# Mutating an antibody Fv against a Clostridium C_GCAxxG_C_C family protein

The starting design is an antibody Fv that sits across helices and loops of a C_GCAxxG_C_C family protein from Clostridium. Every structure and every verdict on binding here comes from computation, with nothing measured.

Target sequence: MNKLQNAAVNFKEGFHCSQCVLEAFSEELGIDKELALKISSCFGGGMCFGETCGAVTGAVMALGLKYGNIKADDKAAKEKTYDVTRDFCEKFKEINGSIICRELMGVDFAHKENRMVAREKGLFKEKCPKYIKDAINIVETMM

Starting design: VH: EVTLKESGPALVKPTQTLTLTCTFSGFSASDANFRVGWIRQPPGKALEWLANIFVGDNKFYNPSLKNRLTISKDTSKNQVVLTMTNMDPVDTATYYCARLEGNYPGVWGQGTMVTVSS VL: DIQMTQSPSSLSASVGDRVTITCLASEDISSYLAWYQQKPGKAPKLLIYAADTLESGVPSRFSGSGSGTDYTLTISSLQPEDFATYYCQQYYAVRITFGGGTKVEIK

Here is the predicted structure of the unmutated complex.
Amino acid sequence: MNKLQNAAVNFKEGFHCSQCVLEAFSEELGIDKELALKISSCFGGGMCFGETCGAVTGAVMALGLKYGNIKADDKAAKEKTYDVTRDFCEKFKEINGSIICRELMGVDFAHKENRMVAREKGLFKEKCPKYIKDAINIVETMM
Amino acid sequence: EVTLKESGPALVKPTQTLTLTCTFSGFSASDANFRVGWIRQPPGKALEWLANIFVGDNKFYNPSLKNRLTISKDTSKNQVVLTMTNMDPVDTATYYCARLEGNYPGVWGQGTMVTVSS
Amino acid sequence: DIQMTQSPSSLSASVGDRVTITCLASEDISSYLAWYQQKPGKAPKLLIYAADTLESGVPSRFSGSGSGTDYTLTISSLQPEDFATYYCQQYYAVRITFGGGTKVEIK
């Protein structure tokens, strides 16, 4: 199955960008699909405040499943996580100009109602498919 | 109504530093969707992108000119400033600032002609 | 960087002619493409964005089409005010790039 096609279906069904990106890698990374959807679920709307884009947080979670350290003193793995996180974020910025949801959407999410207005205007449906696609494609080059 | 206007010297000597100011109205540098860019056009030649500055102070430069360019903004004055070092006659061009919609110039300033000669 | 190859570099046409300008991207830009018109001594003017969406106030004789790497600007019936230079520009990435331009001249 094409990861982009799977993520597009999930996005149309109403999953957050973070869920679409992380779940797309769940089979390859050997993580349970329901677990992937649950742990990524709270990153929507830039953690509700328009902070880090859900496509970005979903992607770095996928990279963490591949490269993350499970021992506190594993310096090589820790350095690798810094390297892949920086590399992903730099590549995403070069394409989209930011990793911050409110900057990508052009909407101040300081108030809950602004997020609802953005949803009613279809800003998420308009913009998020590109961010999901870019995030998945970048992670693919790093796996 | 969104407007932008470029200002700066019409004539610069080789090796000098060019400083251009874009003064804009109808939007703010603190807006969540703030994006401004600089584009130049040598006489009779194609458009060339120089630099962008976005909300959050994210800055992007044309890699062929990166060591020569600095972009900044002053939110209180509604200004974006471009500095270009070590000017050369090949840098003679009309310089435009523009409000970007996402990544494309939607509204352009009128442009300012900068000639680099002895 | 994403290279934009625009063709032709110039063309001569008569009022009433159908004019077609093409723009080829070095990689898939997913319809993140804009078209500009520029008259001598003036700043470029946005005509089309998202490959096929007309900017407000632009006459309906202008249209854009294409996807992936191949894009086209069409002027269905050329008018005297349409003699200008036209540029395509990709905005898929922050590092925007322009085509080399197409000068449309009166025959």
């Amino acid at each position: 199955m094409n990861k982009l096609q799977n993520a597009a279906v999930n996005f149309k069904e109403g999953f957050h960008c973070s869920q679409c990106v992380l779940e797309a890698f769940s089979e390859e990374l050997g993580i349970d699909k329901e677990l992937a959807l649950k742990i990524s679920s709270c990153f929507g709307g830039g953690m509700c405040f328009g902070e880090t884009c859900g496509a970005v947080t979903g992607a770095v979670m996928a990279l963490g499943l591949k490269y993350g350290n499970i021992k506190a003193d594993d310096k090589a793995a820790k350095e690798k996580t810094y390297d892949v996180t920086r590399d992903f974020c730099e590549k995403f910025k070069e394409i989209n100009g930011s990793i911050i949801c409110r900057e990508l959407m052009g909407v101040d999410f300081a108030h809950k109602e602004n997020r609802m207005v953005a949803r009613e205007k279809g800003l998420f449906k308009e913009k998020c498919p590109k961010y999901i696609k870019d995030a998945i494609n970048i992670v693919e080059t790093m796996m | 109504e969104v407007t932008l206007k470029e200002s700066g010297p019409a004539l610069v000597k080789p090796t000098q530093t060019l400083t251009l100011t874009c003064t804009f109205s109808g939007f703010s540098a603190s807006d969540a969707n703030f994006r401004v860019g600089w584009i130049r056009q040598p006489p009779g030649k194609a458009l060339e992108w120089l630099a962008n500055i976005f909300v959050g102070d994210n800055k992007f430069y044309n890699p062929s000119l990166k060591n020569r360019l600095t972009i900044s903004k002053d939110t209180s004055k509604n200004q974006v400033v471009l500095t270009m070092t070590n000017m050369d006659p090949v840098d003679t061009a009309t310089y435009y600032c523009a409000r970007l919609e996402g990544n494309y110039p939607g509204v352009w300033g009128q442009g300012t002609m900068v000639t680099v000669s002895s | 960087d994403i290279q934009m190859t625009q063709s032709p570099s110039s063309l001569s046409a008569s009022v009433g002619d159908r004019v077609t300008i093409t723009c080829l991207a070095s990689e898939d830009i997913s319809s993140y493409l804009a078209w500009y018109q520029q008259k001598p001594g003036k700043a470029p003017k946005l005509l089309i964005y998202a490959a096929d969406t007309l900017e407000s106030g632009v006459p309906s004789r202008f249209s854009g089409s294409g996807s992936g790497t191949d894009y086209t600007l069409t002027i269905s019936s050329l008018q005297p005010e349409d003699f200008a230079t036209y540029y395509c520009q990709q905005y898929y990435a922050v590092r925007i790039t322009f085509g080399g331009g197409t000068k449309v001249e009166i025959k």

Numbering is sequential along each chain, and binder residues are marked VH or VL. VH mainly covers the target's loops around Gly97 and Gly106, along with nearby Asn96 and Glu103. VL meets the target's helical residues Glu94, Ile95, Lys130, Lys133 and Asp134. Each variant is built on the running best and compared with it.

## 1. VL alanine 93 to leucine

VL Ala93, in CDR-L3, only grazes target Glu94 and Ile95. With leucine there, the variant underperforms the starting design in silico and is dropped. The model cannot place it reliably. Leucine's branched shape may fit poorly, but no contacts are available to confirm that.

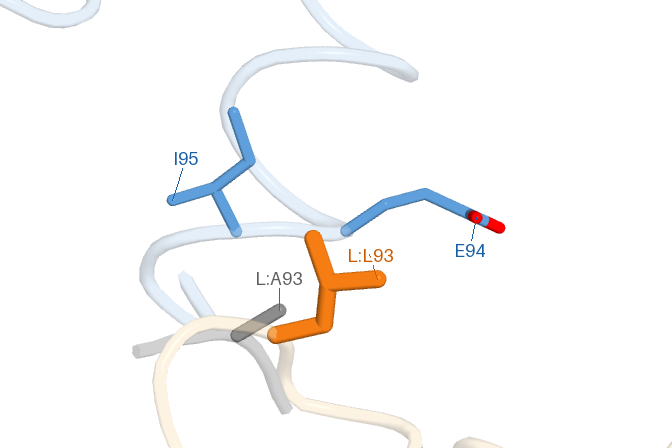
VL alanine 93 to leucine, with the old side chain gray, the new one orange, and target Glu94 and Ile95 blue. Each close-up shows one of several predicted models, with close polar atoms joined by dashes; a bond that most other predictions lack is treated as absent in the text.

## 2. VH phenylalanine 60 to aspartate and VL valine 94 to histidine

VH Phe60, in CDR-H2, rests against target Lys93 and Gly97. VL Val94, in CDR-L3, leans on target Glu94 and makes backbone-to-backbone hydrogen bonds with it and Ile95.

The pair underperforms badly in silico and is discarded. No dependable pose emerges. Trading a ring for a short acid may cost packing, and histidine may disturb the backbone pairing, but the effects cannot be separated.

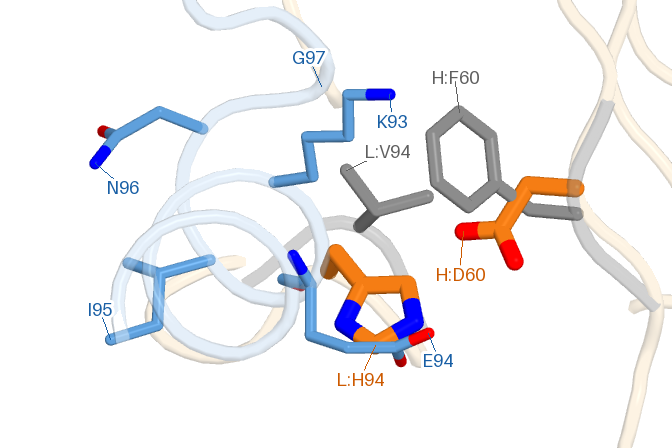
VH phenylalanine 60 to aspartate and VL valine 94 to histidine, overlaid on the earlier pose beside target Lys93 through Gly97.

## 3. VH alanine 32 to phenylalanine and VL alanine 93 to tyrosine

VH Ala32, in CDR-H1, sits against target Gly106 and Val107, while VL Ala93 skims target Glu94 and Ile95. This variant outperforms the start in silico and becomes the running best.

VH Phe32 keeps alanine's contacts and also reaches target Arg102 and Asp108, and VL Tyr93 settles against target Ile95. Both rings plausibly bury more surface, though neither can take the credit alone. Since tyrosine is accepted at VL 93, size alone seems not to explain the leucine result.

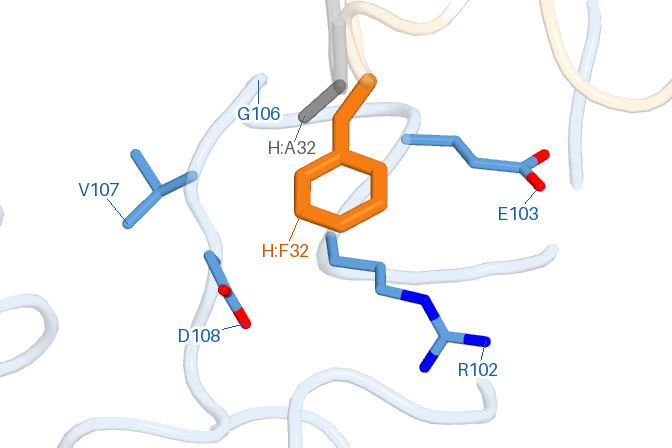
VH alanine 32 to phenylalanine, with target Arg102, Glu103 and Gly106 through Asp108.

## 4. VL tyrosine 92 to tryptophan

In CDR-L3, VL Tyr92 lies against target Ile95, Lys130 and Asp134, with a hydrogen bond to Asp134 and a backbone hydrogen bond to Lys130. Tryptophan underperforms by a wide margin in silico, so tyrosine stays.

The variant's placement is uncertain. Tryptophan is larger and lacks the hydroxyl, so it probably cannot reproduce the bond to target Asp134.

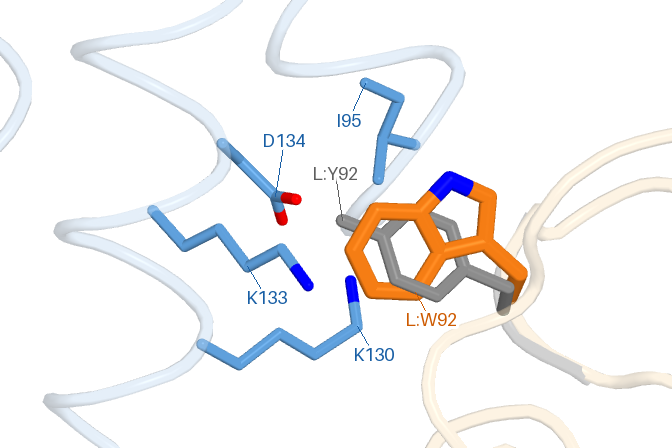
VL tyrosine 92 to tryptophan, with target Ile95, Lys130, Lys133 and Asp134.

## 5. VL tyrosine 32 to glutamine and VL valine 94 to phenylalanine

VL Tyr32, in CDR-L1, lies along target Lys130, and VL Val94 pairs with the backbone of target Glu94 and Ile95. In silico, the variant greatly underperforms the running best, and neither mutation is kept.

The model finds no convincing arrangement. Glutamine may lose the ring's contact with the lysine, phenylalanine may crowd the paired backbones, or both.

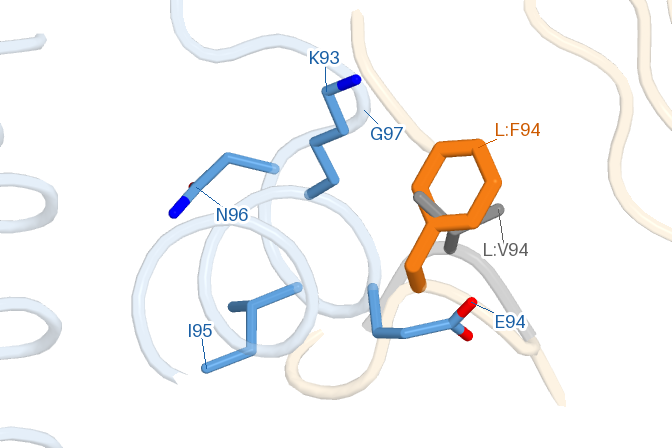
VL valine 94 to phenylalanine, superimposed on the earlier pose near target Lys93 through Gly97.

## 6. VH phenylalanine 32 to arginine and VH arginine 35 to lysine

VH Phe32 covers target Arg102 and Gly106 through Asp108. Its CDR-H1 neighbour VH Arg35 hydrogen-bonds to the backbone of target Asn96. The combination underperforms severely in silico and is set aside.

Without a trustworthy pose, the cause is open. The new arginine may be repelled by target Arg102, while lysine offers less reach and fewer hydrogen-bond donors at VH 35.

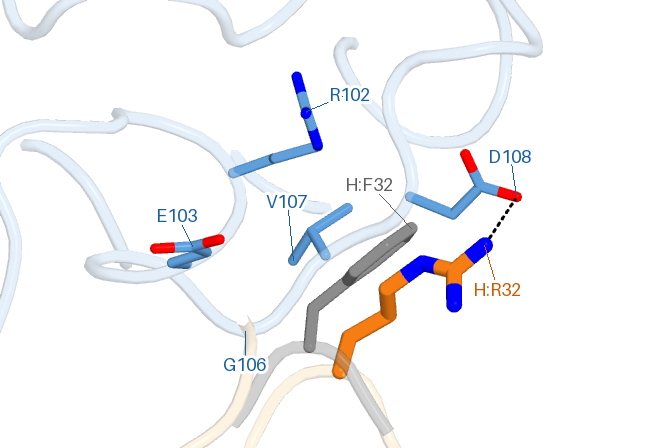
VH phenylalanine 32 to arginine, near target Arg102, Glu103 and Gly106 through Asp108.

## 7. VH arginine 35 to asparagine

Here only VH Arg35, the partner of target Asn96's backbone, changes. The variant underperforms in silico, and arginine is retained.

VH Asn35 makes no lasting target contact, and VH Asn103 loses its hydrogen bond to the backbone of target Ile95. Contacts appear elsewhere, including a bond from VH Asn58 to the backbone of target Gly97, but apparently do not compensate. Asparagine is probably too short to span the gap.

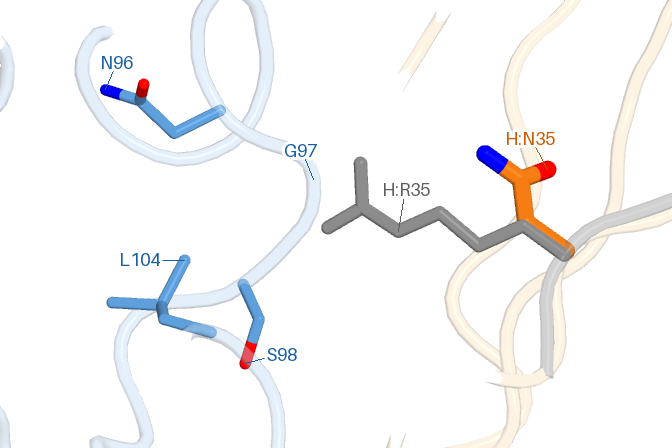
VH arginine 35 to asparagine, with target Asn96, Gly97, Ser98 and Leu104.

## 8. VH phenylalanine 32 to valine

The VH Phe32 ring touches target Arg102, Gly106, Val107 and Asp108. Valine roughly matches it in silico, and the running best keeps phenylalanine.

VH Val32 touches only target Gly106 and Val107. That suggests nonpolar contact with this loop matters more than the ring's extra reach.

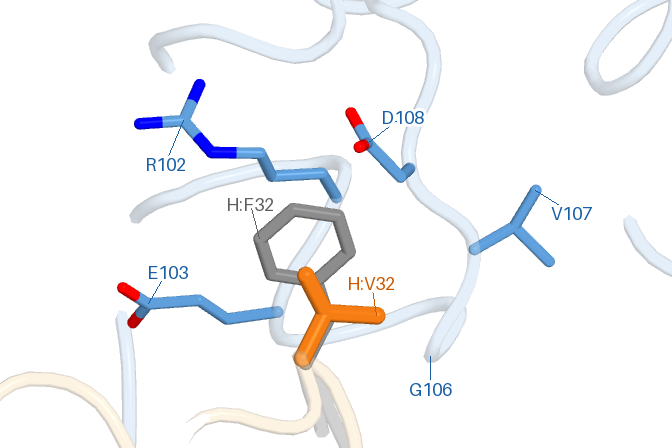
VH phenylalanine 32 to valine, beside target Arg102, Glu103 and Gly106 through Asp108.

## 9. VH phenylalanine 32 to arginine

Arginine again replaces the ring lying over target Gly106 and Val107, this time with VH Arg35 intact. It underperforms heavily in silico and is rejected.

No reliable pose is found, so this mutation alone is enough to unsettle the prediction. A long, positive side chain probably suits neither the nonpolar loop contact nor neighbouring target Arg102.

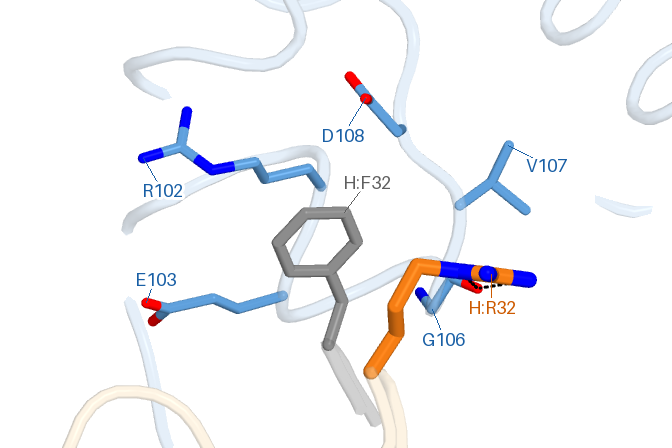
VH phenylalanine 32 to arginine, with target Arg102, Glu103 and Gly106 through Asp108.

## 10. VH proline 105 to phenylalanine

VH Pro105, in CDR-H3, has no persistent contact with the target. In silico the mutant underperforms by a large margin, so proline remains.

The complex is no longer placed with confidence, and direct contacts do not explain why. Proline restricts the backbone and may hold the loop in shape.

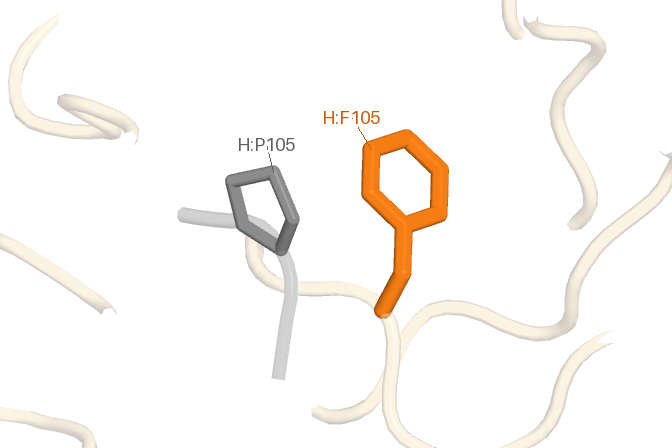
VH proline 105 to phenylalanine, with no target residue close enough to draw.

## 11. VH glycine 102 to aspartate

VH Gly102 is another CDR-H3 residue without a steady target partner. Aspartate outperforms it in silico and is carried forward.

VH Asp102 has no steady partner either. Elsewhere, VL Asp28 regains a salt bridge to target Lys133 that the starting design has, and VL Val94 meets target Asn96. Meanwhile VH Asn33 and Asn103 lose their contacts with target Gly106 and Ile95, respectively. The benefit may be indirect, through loop shape or charge.

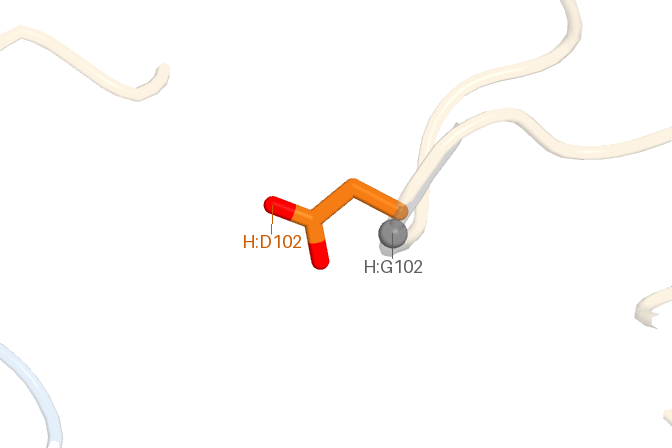
VH glycine 102 to aspartate, with no target residue within drawing range.

## 12. VH asparagine 58 to leucine

In the running best, VH Asn58 of CDR-H2 only brushes target Lys93, Gly97, Ser98 and Glu103. Leucine underperforms sharply in silico and is not kept.

It makes similarly faint contact with the last three, which hardly explains so large a drop. Asparagine does hydrogen-bond to target Glu103 or Gly97 in other models, so this spot may need a polar group.

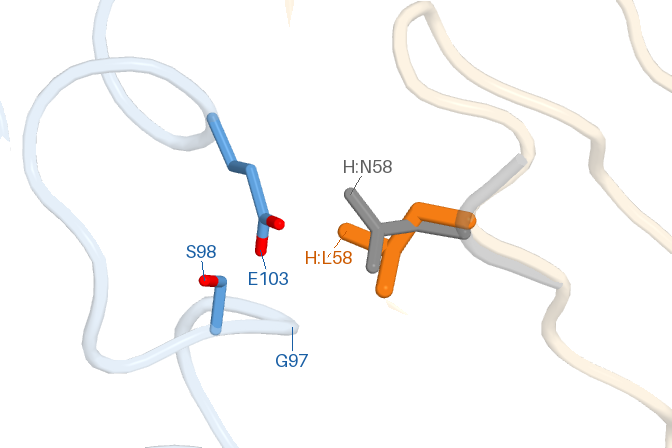
VH asparagine 58 to leucine, with the old binder overlaid on the new pose beside target Gly97, Ser98 and Glu103.

## 13. VL serine 30 to aspartate

VL Ser30, in CDR-L1, hydrogen-bonds to target Lys133. The aspartate variant outperforms the running best in silico and takes its place.

VL Asp30 forms a salt bridge with that lysine, while VL Asp28 loses its own. The bridge has moved, which suggests VL 30 is the better place for an acid to meet it.

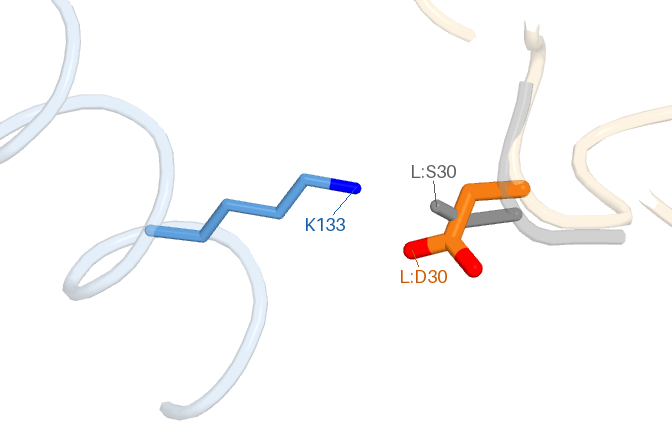
VL serine 30 to aspartate, with target Lys133.

## 14. VH valine 55 to tyrosine and VH glycine 106 to serine

VH Val55, in CDR-H2, rests on target Glu103, while VH Gly106, in CDR-H3, has no stable target contact. Together the mutations outperform the running best in silico, and both are kept.

VH Tyr55 still lies against target Glu103, and VH Ser106 gains no stable partner. VH Asn58 now bonds to the backbone of target Gly97, while VL Arg95 loses its salt bridge to target Glu94. A broader ring or a less flexible CDR-H3 could help, but neither mutation is tested alone.

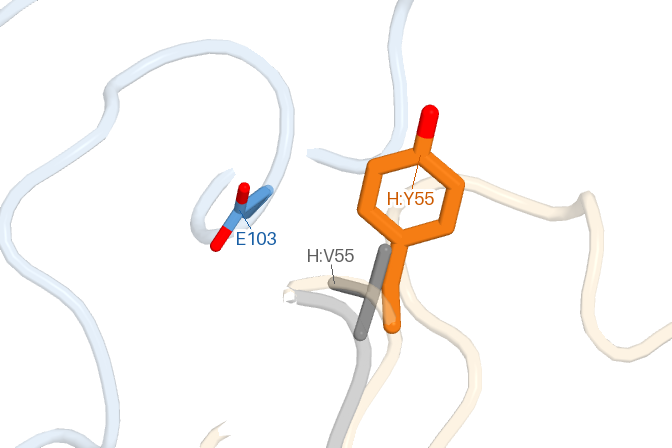
VH valine 55 to tyrosine, with target Glu103.

## 15. VL tyrosine 92 to tryptophan and VL arginine 95 to histidine

VL Tyr92 contacts target Ile95 and Lys130 and hydrogen-bonds to Asp134, while VL Arg95 now only skims target Glu94. This variant underperforms in silico and is dropped.

VL Trp92 keeps only the backbone bond to target Lys130, and VL His95 stays at the fringe of target Glu94. VL Val94 loses its backbone bond to target Ile95, although VH Asp102 gains a salt bridge to target Lys127. Given variant 4, tryptophan is the likelier cause.

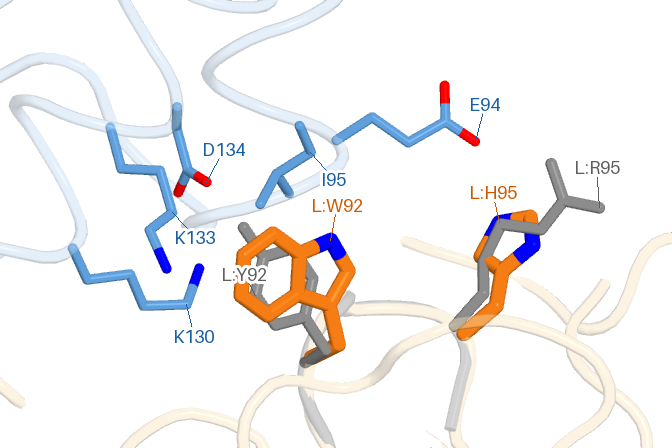
VL tyrosine 92 to tryptophan and VL arginine 95 to histidine, with target Glu94, Ile95, Lys130, Lys133 and Asp134.

## The final design

The overall best is variant 14, carrying VH Phe32, Tyr55, Asp102 and Ser106 with VL Asp30 and Tyr93. It far outperforms the start in silico, though its predicted interface is only moderately confident.

Final design: VH: EVTLKESGPALVKPTQTLTLTCTFSGFSASDFNFRVGWIRQPPGKALEWLANIFYGDNKFYNPSLKNRLTISKDTSKNQVVLTMTNMDPVDTATYYCARLEDNYPSVWGQGTMVTVSS VL: DIQMTQSPSSLSASVGDRVTITCLASEDIDSYLAWYQQKPGKAPKLLIYAADTLESGVPSRFSGSGSGTDYTLTISSLQPEDFATYYCQQYYYVRITFGGGTKVEIK

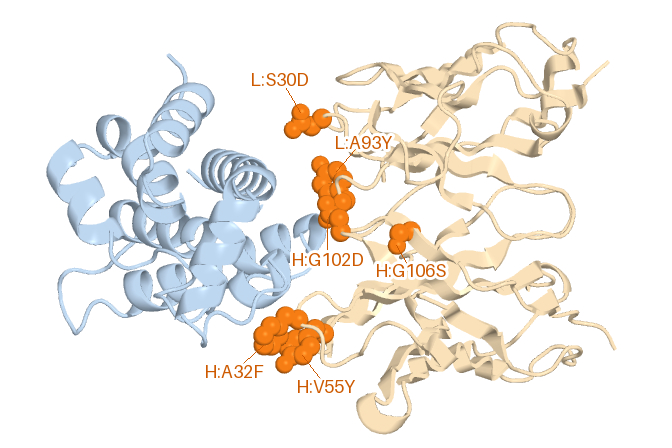
The final complex, with the target pale blue, the binder pale orange, and side chains that differ from the start as orange spheres.

## What this target wants

On the VL side, the predictions favor Tyr92 against target Ile95, Lys130 and Asp134, Val94 pairing with the backbone of target Glu94 and Ile95, and an acid at VL 30 facing target Lys133.

On the VH side, they favor a nonpolar residue at position 32 over target Gly106 and Val107, arginine's reach from position 35 to target Asn96, and a polar asparagine at position 58 near target Gly97. The aromatics at VH 55, VH 60, VL 32 and VL 93 look worth keeping, though their support comes from paired mutations. In CDR-H3, VH Asp102 and Pro105 are favored despite having no steady target contact in the final model.

The predictions argue against arginine at VH 32, asparagine at VH 35, leucine at VH 58 or VL 93, phenylalanine at VH 105, and tryptophan at VL 92.